The target was a GIY-YIG nuclease family protein from Bacteroidota.

Target sequence: MYIVYAIKSEVEGRIYIGFTGDLERRLVEHNAGKTKSTKVFLLWKCIFNEEVISREQARKKREILEVGLW

Starting binder sequence: NSELEEELEARRELERALSVLGLKHLVQELEELINEAQEAGINVDPKGFFDNMRAGVEEAVSDGLSPSDIKELIKKAIKLFRKYIRAQQ

Structure prediction before any mutation:
């Protein structure tokens, strides 16, 4: 499951957008200074995010429910 | 001049990653989005914007998402950010 998000620097106010399979990990990476462009302007806060379900993911989910694989 | 070179390199690297997926045309849409944000007074630097988008693309490829899935993620990101930009005006 992938999430579309935006982050904003609490120090300087810069905003970046992106997407990730694990928003918590991605935010930790940004705030640990692992990305050159985010390193200087720590800390980063998520200002919006939205879970995105692809057509394939929705079909797969429906298929599992119908065949009772849980 | 080095700042412009870093921006052009970030754009080129994103373009390269998207080209492998058949999505090269989305780079222009992302450039337009950056311009829209800047015109609205939103603080966006192109280098960081391109780098962060590329990180998402590379993660999605590594996770086995299809080009179609990645296209939808990018389009949704553009749509949501455009909505955010308009709300700031």
């Amino acid at each position: 499951m992938y999430i579309v998000y935006a982050i904003k620097s609490e120090v300087e106010g810069r905003i970046y957008i992106g997407f990730t399979g694990d928003l918590e990990r991605r935010l930790v990476e940004h705030n640990a200074g692992k990305t050159k462009s985010t390193k200087v302007f720590l800390l980063w806060k998520c200002i919006f995010n939205e879970e995105v379900i692809s057509r394939e993911q929705a079909r797969k989910k429906r298929e599992i429910l119908e065949v009772g694989l849980w | 001049n080095s700042e412009l070179e870093e921006e052009l390199e970030a754009r080129r690297e994103l373009e390269r990653a998207l080209s492998v997926l058949g999505l090269k045309h989305l780079v222009q849409e992302l450039e337009e989005l950056i311009n829209e944000a800047q015109e609205a007074g939103i603080n966006v630097d192109p280098k960081g914007f391109f780098d962060n988008m590329r990180a998402g693309v590379e993660e999605a490829v590594s996770d086995g998402l299809s080009p179609s899935d990645i296209k939808e993620l990018i389009k949704k990101a553009i749509k949501l950010f455009r909505k955010y930009i308009r709300a700031q005006q």

All structures were modelled, and every effect on binding described here comes from a computed score of the interface, not from an experiment.

The first trial tested N52H, on helix 3 of the binder. The mutation was predicted to make the binder bind the target no differently from the starting design. Asn52 hydrogen-bonded to target Tyr5 and to the backbone of target Ile17, and packed on target Tyr16. His52 kept the Tyr5 bond and lost the one to Ile17, but added packing on target Tyr5 and His30. The gain and the loss may have offset each other. The starting design remained the best design so far.

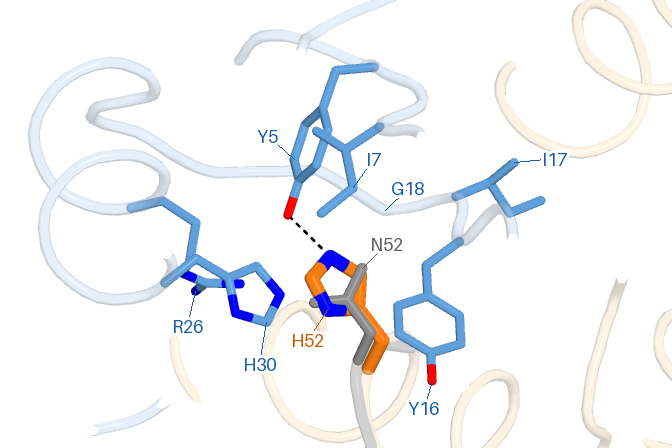
Close-up of N52H, with the old side chain gray, the new one orange and target residues including Tyr5, Tyr16, Ile17 and His30 blue. Throughout, dashed lines are the polar contacts of just the one model drawn; the text goes by what most predictions agree on, which may be fewer bonds.

The second trial tested D51Y, one position earlier on helix 3. In the prediction, it came out ahead of the best design so far. Asp51 had only grazed target Ser37, whereas Tyr51 packed on target Lys36 and hydrogen-bonded to it. A plausible reason is that tyrosine offers both a broad surface and a polar hydroxyl to a residue that had been left without a partner. D51Y was carried forward.

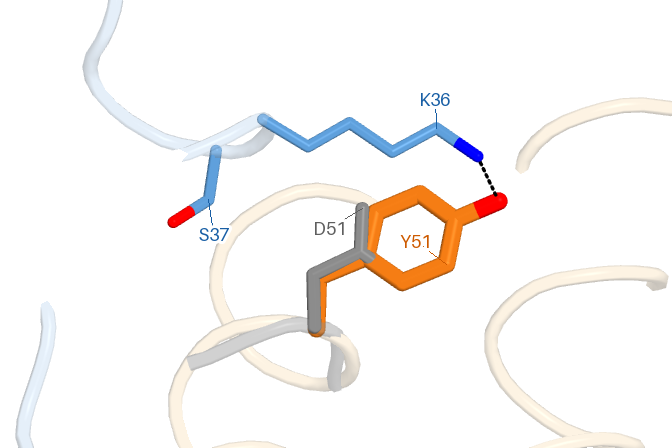
Close-up of D51Y beside target residues Lys36 and Ser37.

The third trial combined A60D + L80I, on helices 3 and 4. The pair was predicted to be affinity-reducing. Ala60 had packed on target Tyr2 and bonded to it through its own backbone; Asp60 touched target Phe19 instead. Ile80 kept the packing of Leu80 on target Val4, Phe48 and Glu50. The backbone bond from binder Glu59 to Tyr2 also disappeared. The contacts point toward the charged Asp60 among aromatic residues as the likelier problem, but the two mutations were not separated. Neither was kept.

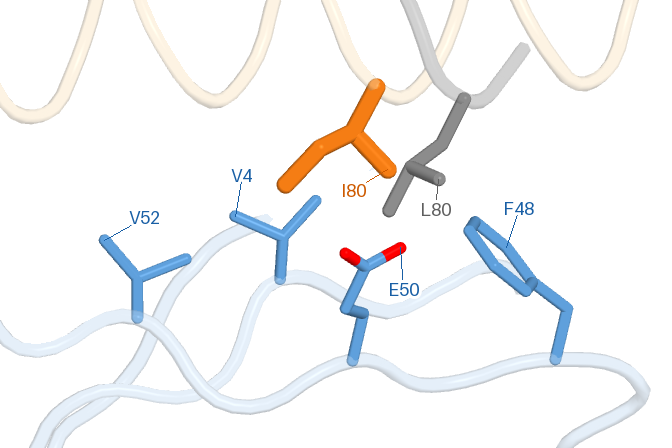
Close-up of L80I, with target residues Val4, Phe48, Glu50 and Val52.

The fourth trial tested G48V, near the start of helix 3. With this mutation, the modelled complex showed impaired binding. Gly48 had lain close to target Tyr16 and Ser37 with little real contact, while Val48 packed on Tyr16. Elsewhere, binder Asp45 lost its hydrogen bond to Tyr16. The larger side chain may have cost that polar contact by crowding the same tyrosine. The best design so far still had Gly48.

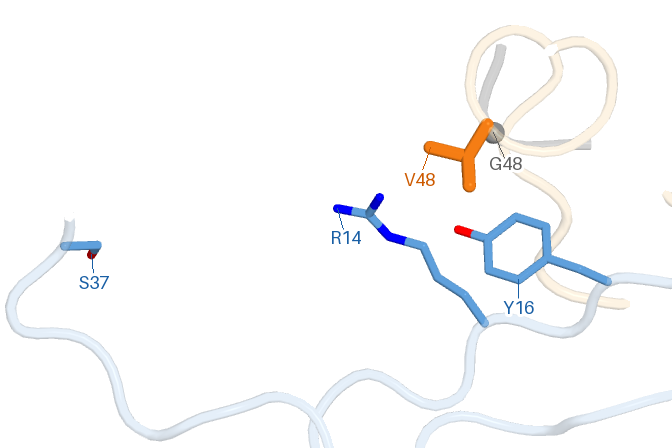
Close-up of G48V, with target residues Arg14, Tyr16 and Ser37.

The fifth trial tested D69A, on helix 4. The variant was predicted to rank alongside the best design so far as a binder. Asp69 sat at the edge of the interface, with only marginal contact to target Ser54 and Arg55, and Ala69 was equally peripheral, near Ser54 and Glu56. With so little contact to lose, a neutral result is unsurprising. Asp69 was retained.

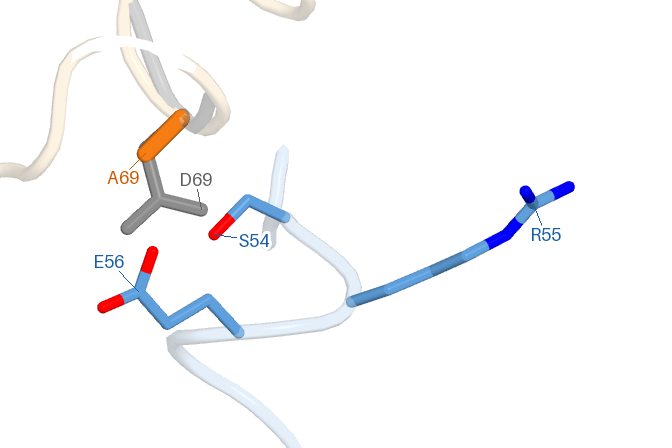
Close-up of D69A, with target residues Ser54, Arg55 and Glu56.

The sixth trial tested E59W, on helix 3. It was predicted to make the binder bind the target no differently. Glu59 had formed salt bridges with target Arg25 and Arg26, and hydrogen bonds to Thr20 and the backbone of Gly21. Trp59 gave up all of these and packed on target Tyr2, Phe19, Thr20 and Gly21. Aromatic packing may have repaid the lost charge pairing, but it brought no predicted advantage. Glu59 stayed.

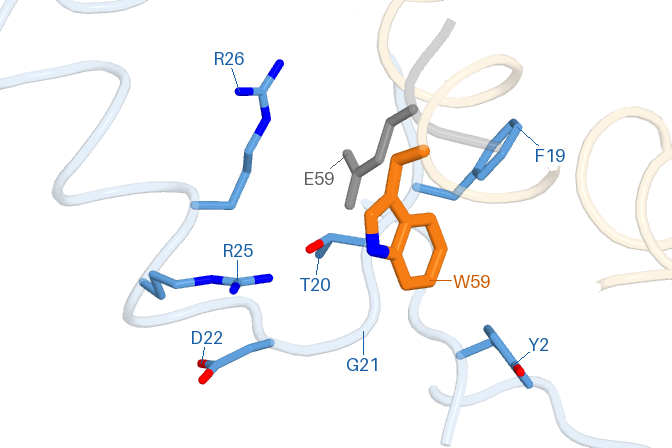
Close-up of E59W, with target residues including Tyr2, Phe19, Thr20, Gly21, Arg25 and Arg26.

The seventh trial combined G56D + A77S, on helices 3 and 4. The pair was predicted to come out ahead of the best design so far. Gly56 had made almost no contact. Asp56 formed a salt bridge with target Arg26, hydrogen bonds to Tyr5 and the backbone of Phe19, and packing on both aromatic residues. Ser77, by contrast, lost the packing of Ala77 on target Val4. The new contacts suggest that the acid beside Arg26 helped, though the trial could not assign credit between the two. Both were carried forward.

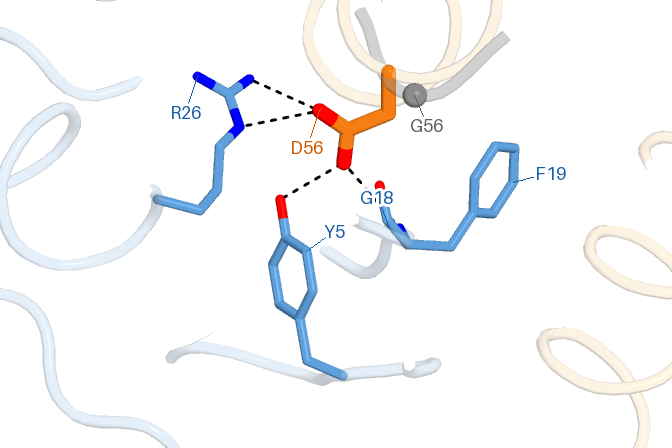
Close-up of G56D, with target residues Tyr5, Gly18, Phe19 and Arg26.

The eighth trial combined F49M + N52H + E72R, the first two on helix 3 and the third on helix 4. The set was predicted to be affinity-enhancing. Met49 kept the packing of Phe49 on target Tyr16 and Ile17. His52 kept the hydrogen bonds to target Tyr5 and Ser37, lost the one to the backbone of Ile17, and added packing on His30 and Ser37. Arg72 gained a hydrogen bond to the backbone of target Val52, where Glu72 had made little contact. That bond is one possible source of the gain, but the three effects cannot be separated. All three were carried forward.

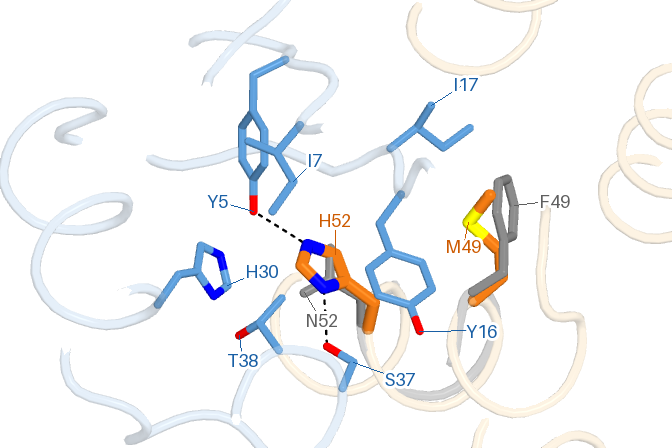
Close-up of N52H and F49M, with target residues including Tyr5, Tyr16, Ile17, His30 and Ser37.

The ninth trial tested H52I. With this mutation, the modelled complex showed impaired binding. Ile52 kept the packing of His52 on target Tyr16, His30 and Ser37 but lost its hydrogen bonds to Tyr5 and Ser37. Isoleucine has no polar side-chain group with which to replace them, which probably explains much of the drop. His52 was retained.

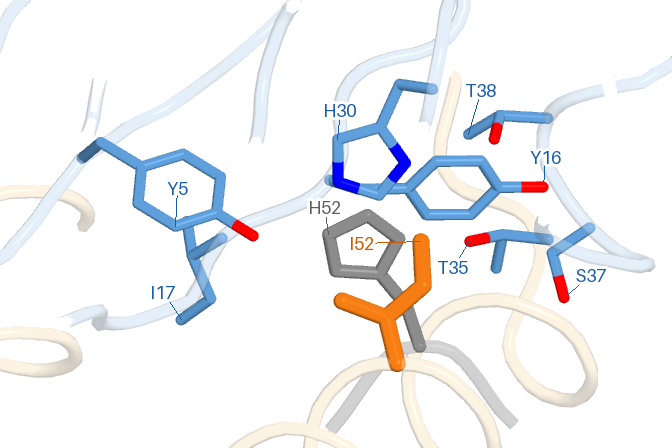
Close-up of H52I, with target residues including Tyr5, Tyr16, His30 and Ser37.

The tenth trial tested L65Y, in the loop between helices 3 and 4. The variant was predicted to rank below the best design so far as a binder. Leu65 packed on target Tyr2; Tyr65 did too, and added packing on Ile53 and a hydrogen bond to the backbone of Met1. The local contacts therefore looked richer, and they do not explain the result. Leu65 stayed.

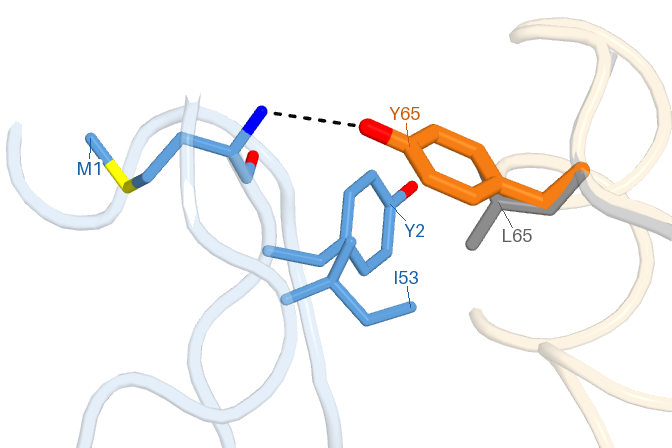
Close-up of L65Y, with target residues Met1, Tyr2 and Ile53.

The eleventh trial combined I78L + L80F, both on helix 4. The pair was predicted to make the binder bind the target far worse. Residue 78 remained marginal, near target Ile17. Leu80 had packed on target Phe48 and Glu50; Phe80 kept Phe48, lost Glu50 and reached Ala6 and Ile17. Elsewhere, the salt bridge from binder Asp69 to target Lys61 and the Arg72 bond to Val52 were lost. The bulk of phenylalanine may have disturbed the fit of the helix, although I78L cannot be excluded as a contributor. Both mutations were dropped.

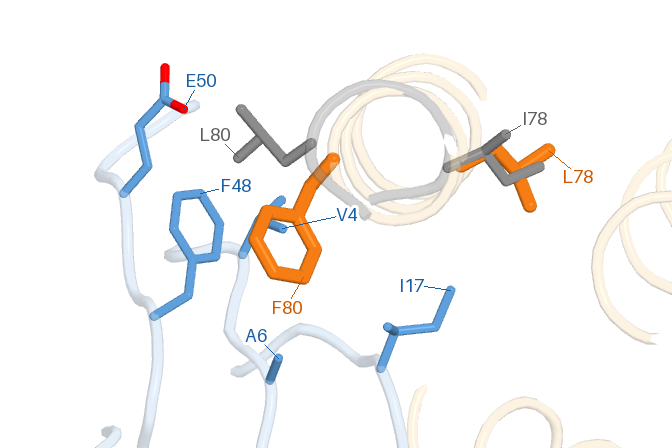
Close-up of L80F and I78L, with target residues Val4, Ala6, Ile17, Phe48 and Glu50.

The twelfth trial combined Y51W + D69T + R72S, on helices 3 and 4. The set was predicted to come out behind the best design so far. Trp51 still packed on target Lys36 but lost the hydrogen bond made by Tyr51. Thr69 lost the salt bridge to target Lys61 and the packing on Ile53, and Ser72 lost the bond to the backbone of Val52. Shorter, uncharged side chains on helix 4 probably could not hold those contacts, but the share of each mutation is unknown. None was kept.

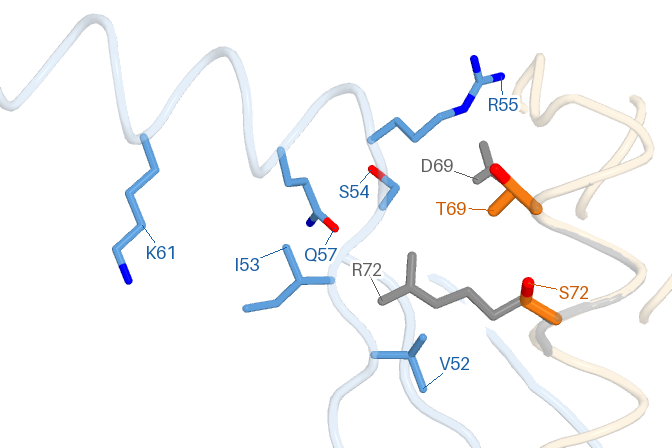
Close-up of D69T and R72S, with target residues including Val52, Ile53 and Lys61.

The thirteenth trial tested H52F. It was predicted to be strongly affinity-reducing. Phe52 packed on more of the target than His52 had, including Tyr5, Ile7, Tyr16, Ile17 and His30, yet it lost the hydrogen bonds to Tyr5 and Ser37. As with isoleucine, the absence of a polar group is the likeliest reason, and the extra packing did not compensate. His52 was retained.

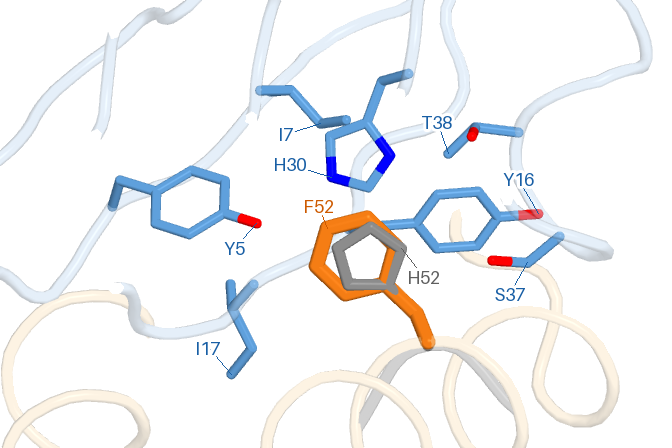
Close-up of H52F, with target residues including Tyr5, Ile7, Tyr16, His30 and Ser37.

The fourteenth trial combined N43R + H52I + Y84K, spread over a loop, helix 3 and helix 4. With these mutations, the modelled complex showed severely impaired binding. The model did not place the variant reliably, so its new contacts cannot be described. At stake were the bonds of Asn43 to target Glu12 and Ile15, those of His52 to Tyr5 and Ser37, and the packing of Tyr84 on Ile15, Ile47 and Phe48. Putting a charged lysine in place of Tyr84 against that greasy patch was probably unfavorable, but no single mutation can be blamed. All three were dropped.

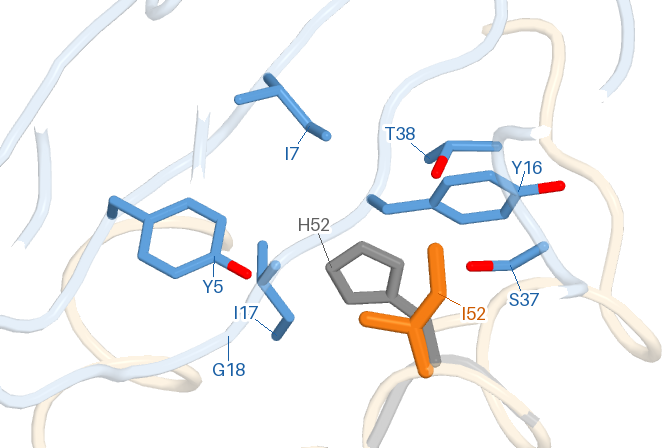
Close-up of H52I laid onto the earlier design's pose, with target residues including Tyr5, Tyr16 and Ser37.

The fifteenth trial tested I74P, within helix 4. The variant was predicted to rank far below the best design so far as a binder. Ile74 packed on target Phe19, but the modelled position of Pro74 was too uncertain to interpret. Proline tends to disrupt the middle of a helix, and this helix carries much of the interface, so damage to the binder's own shape is a reasonable inference. Ile74 stayed.

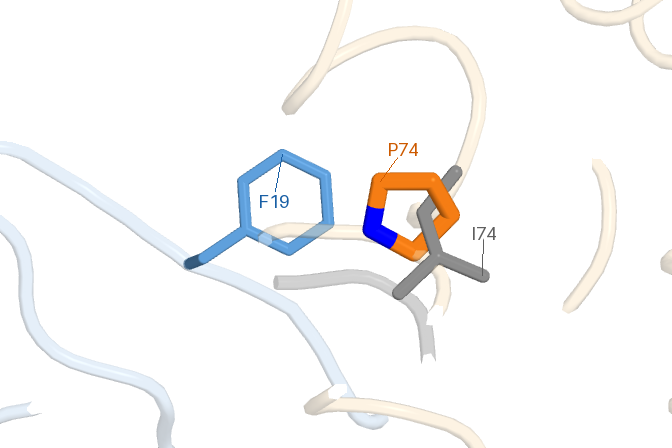
Close-up of I74P laid onto the earlier design's pose, with target residue Phe19.

The sixteenth trial combined I42M + Y51H + S68T, in a loop, helix 3 and helix 4. The set was predicted to make the binder bind the target much worse. Residues 42 and 68 had been marginal and lost even that contact. His51 only grazed target Lys36 and Ser37, without the packing and hydrogen bond of Tyr51. Losing that grip on Lys36 probably contributed, but the mutations were not tested apart. The best design so far was unchanged.

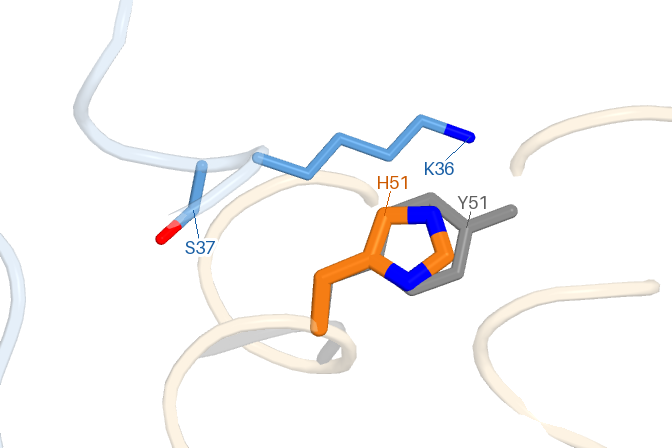
Close-up of Y51H, with target residues Lys36 and Ser37.

The seventeenth trial combined N43A + L73V, in a loop and on helix 4. The pair was predicted to come out far behind the best design so far. Ala43 kept the backbone pairing with target Ile15 but lost the hydrogen bonds to Glu12 and the packing on Gly13 and Arg14. Val73 still packed on target Tyr2, Phe19 and Val52 but no longer reached Ile53. Both replacements are smaller and left contacts unfilled, a likely cause that cannot be divided between them. Neither was kept.

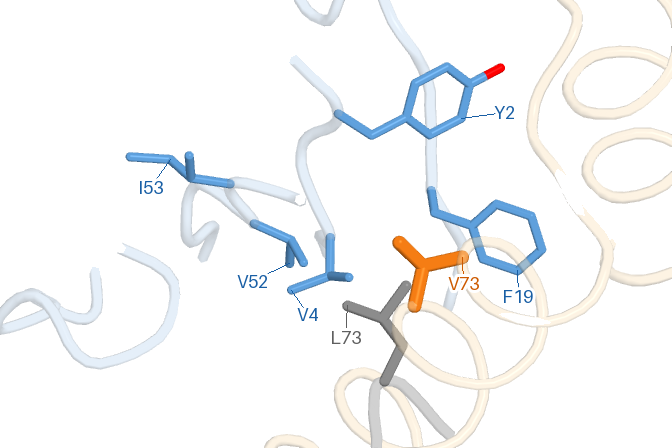
Close-up of L73V, with target residues Tyr2, Val4, Phe19, Val52 and Ile53.

The eighteenth trial tested D56Y. It was predicted to be strongly affinity-reducing. Tyr56 kept the hydrogen bond to target Tyr5 and packed on Gly18, Phe19 and Arg26, but lost the salt bridge with Arg26 and the bond to the backbone of Phe19. Binder Tyr51 also lost its contacts with Lys36. The missing negative charge beside Arg26 is the most direct explanation. Asp56 was retained.

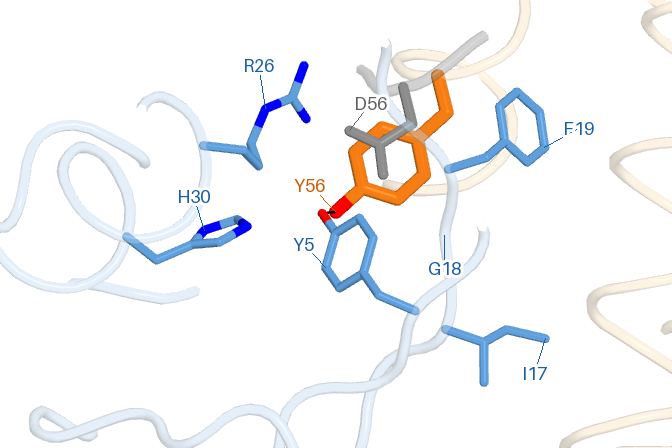
Close-up of D56Y, with target residues including Tyr5, Gly18, Phe19 and Arg26.

The nineteenth trial tested L73A. With this mutation, the modelled complex showed severely impaired binding. Leu73 had packed on target Tyr2, Phe19, Val52 and Ile53, whereas Ala73 touched only Phe19. Alanine is probably too small to fill the space among these residues. Leu73 was retained.

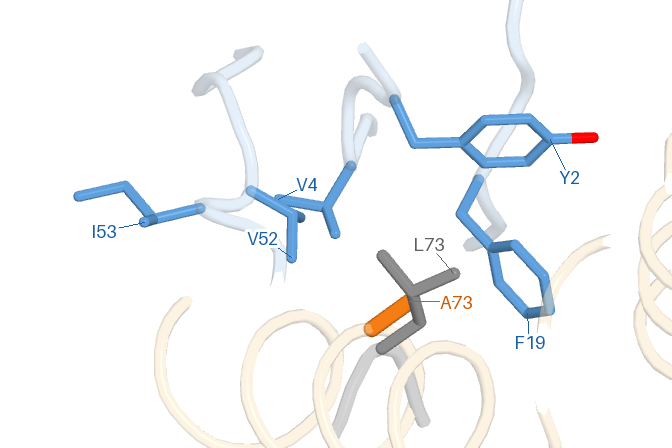
Close-up of L73A, with target residues Tyr2, Val4, Phe19, Val52 and Ile53.

The overall best was therefore the design from the eighth trial, which carried D51Y + G56D + A77S + F49M + N52H + E72R and was predicted to bind far better than the starting design.

Final binder sequence: NSELEEELEARRELERALSVLGLKHLVQELEELINEAQEAGINVDPKGMFYHMRADVEEAVSDGLSPSDIKRLIKKSIKLFRKYIRAQQ

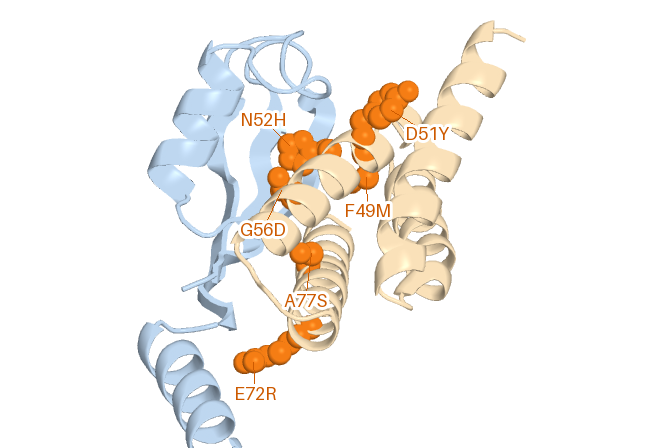
The whole final complex, with the target pale blue, the binder pale orange and the side chains that differ from the start shown as orange spheres.

The predictions favor a binder that sets two helices against this target, with polar groups on helix 3 and a greasy face on helix 4. On helix 3, position 56 favors an acid that can pair with target Arg26; tyrosine there was predicted to be far worse. Position 52 favors a side chain that hydrogen-bonds to target Tyr5 and Ser37. Asparagine and histidine were level when compared alone, while isoleucine and phenylalanine fell behind despite good packing. Position 51 favors tyrosine over aspartate, for its packing and hydrogen bond at target Lys36; tryptophan and histidine were tried there only alongside other mutations.

On helix 4, position 73 needs a side chain that fills the space between target Tyr2, Phe19, Val52 and Ile53. Leucine did so, and alanine did not; valine was tested only with N43A. Leucine at position 80 and asparagine at position 43 also look worth keeping, though their replacements were never tested alone. An arginine at position 72 and an aspartate at position 69 may help at the edge, through target Val52 and Lys61, but that evidence is weaker still.

The predictions advise against proline within helix 4, added bulk at position 48, and trading hydrogen bonds or salt bridges for greasy surface at positions 52 and 56. They also caution against judging a mutation by its local contacts alone: L65Y appeared to gain contacts and was still predicted to bind worse.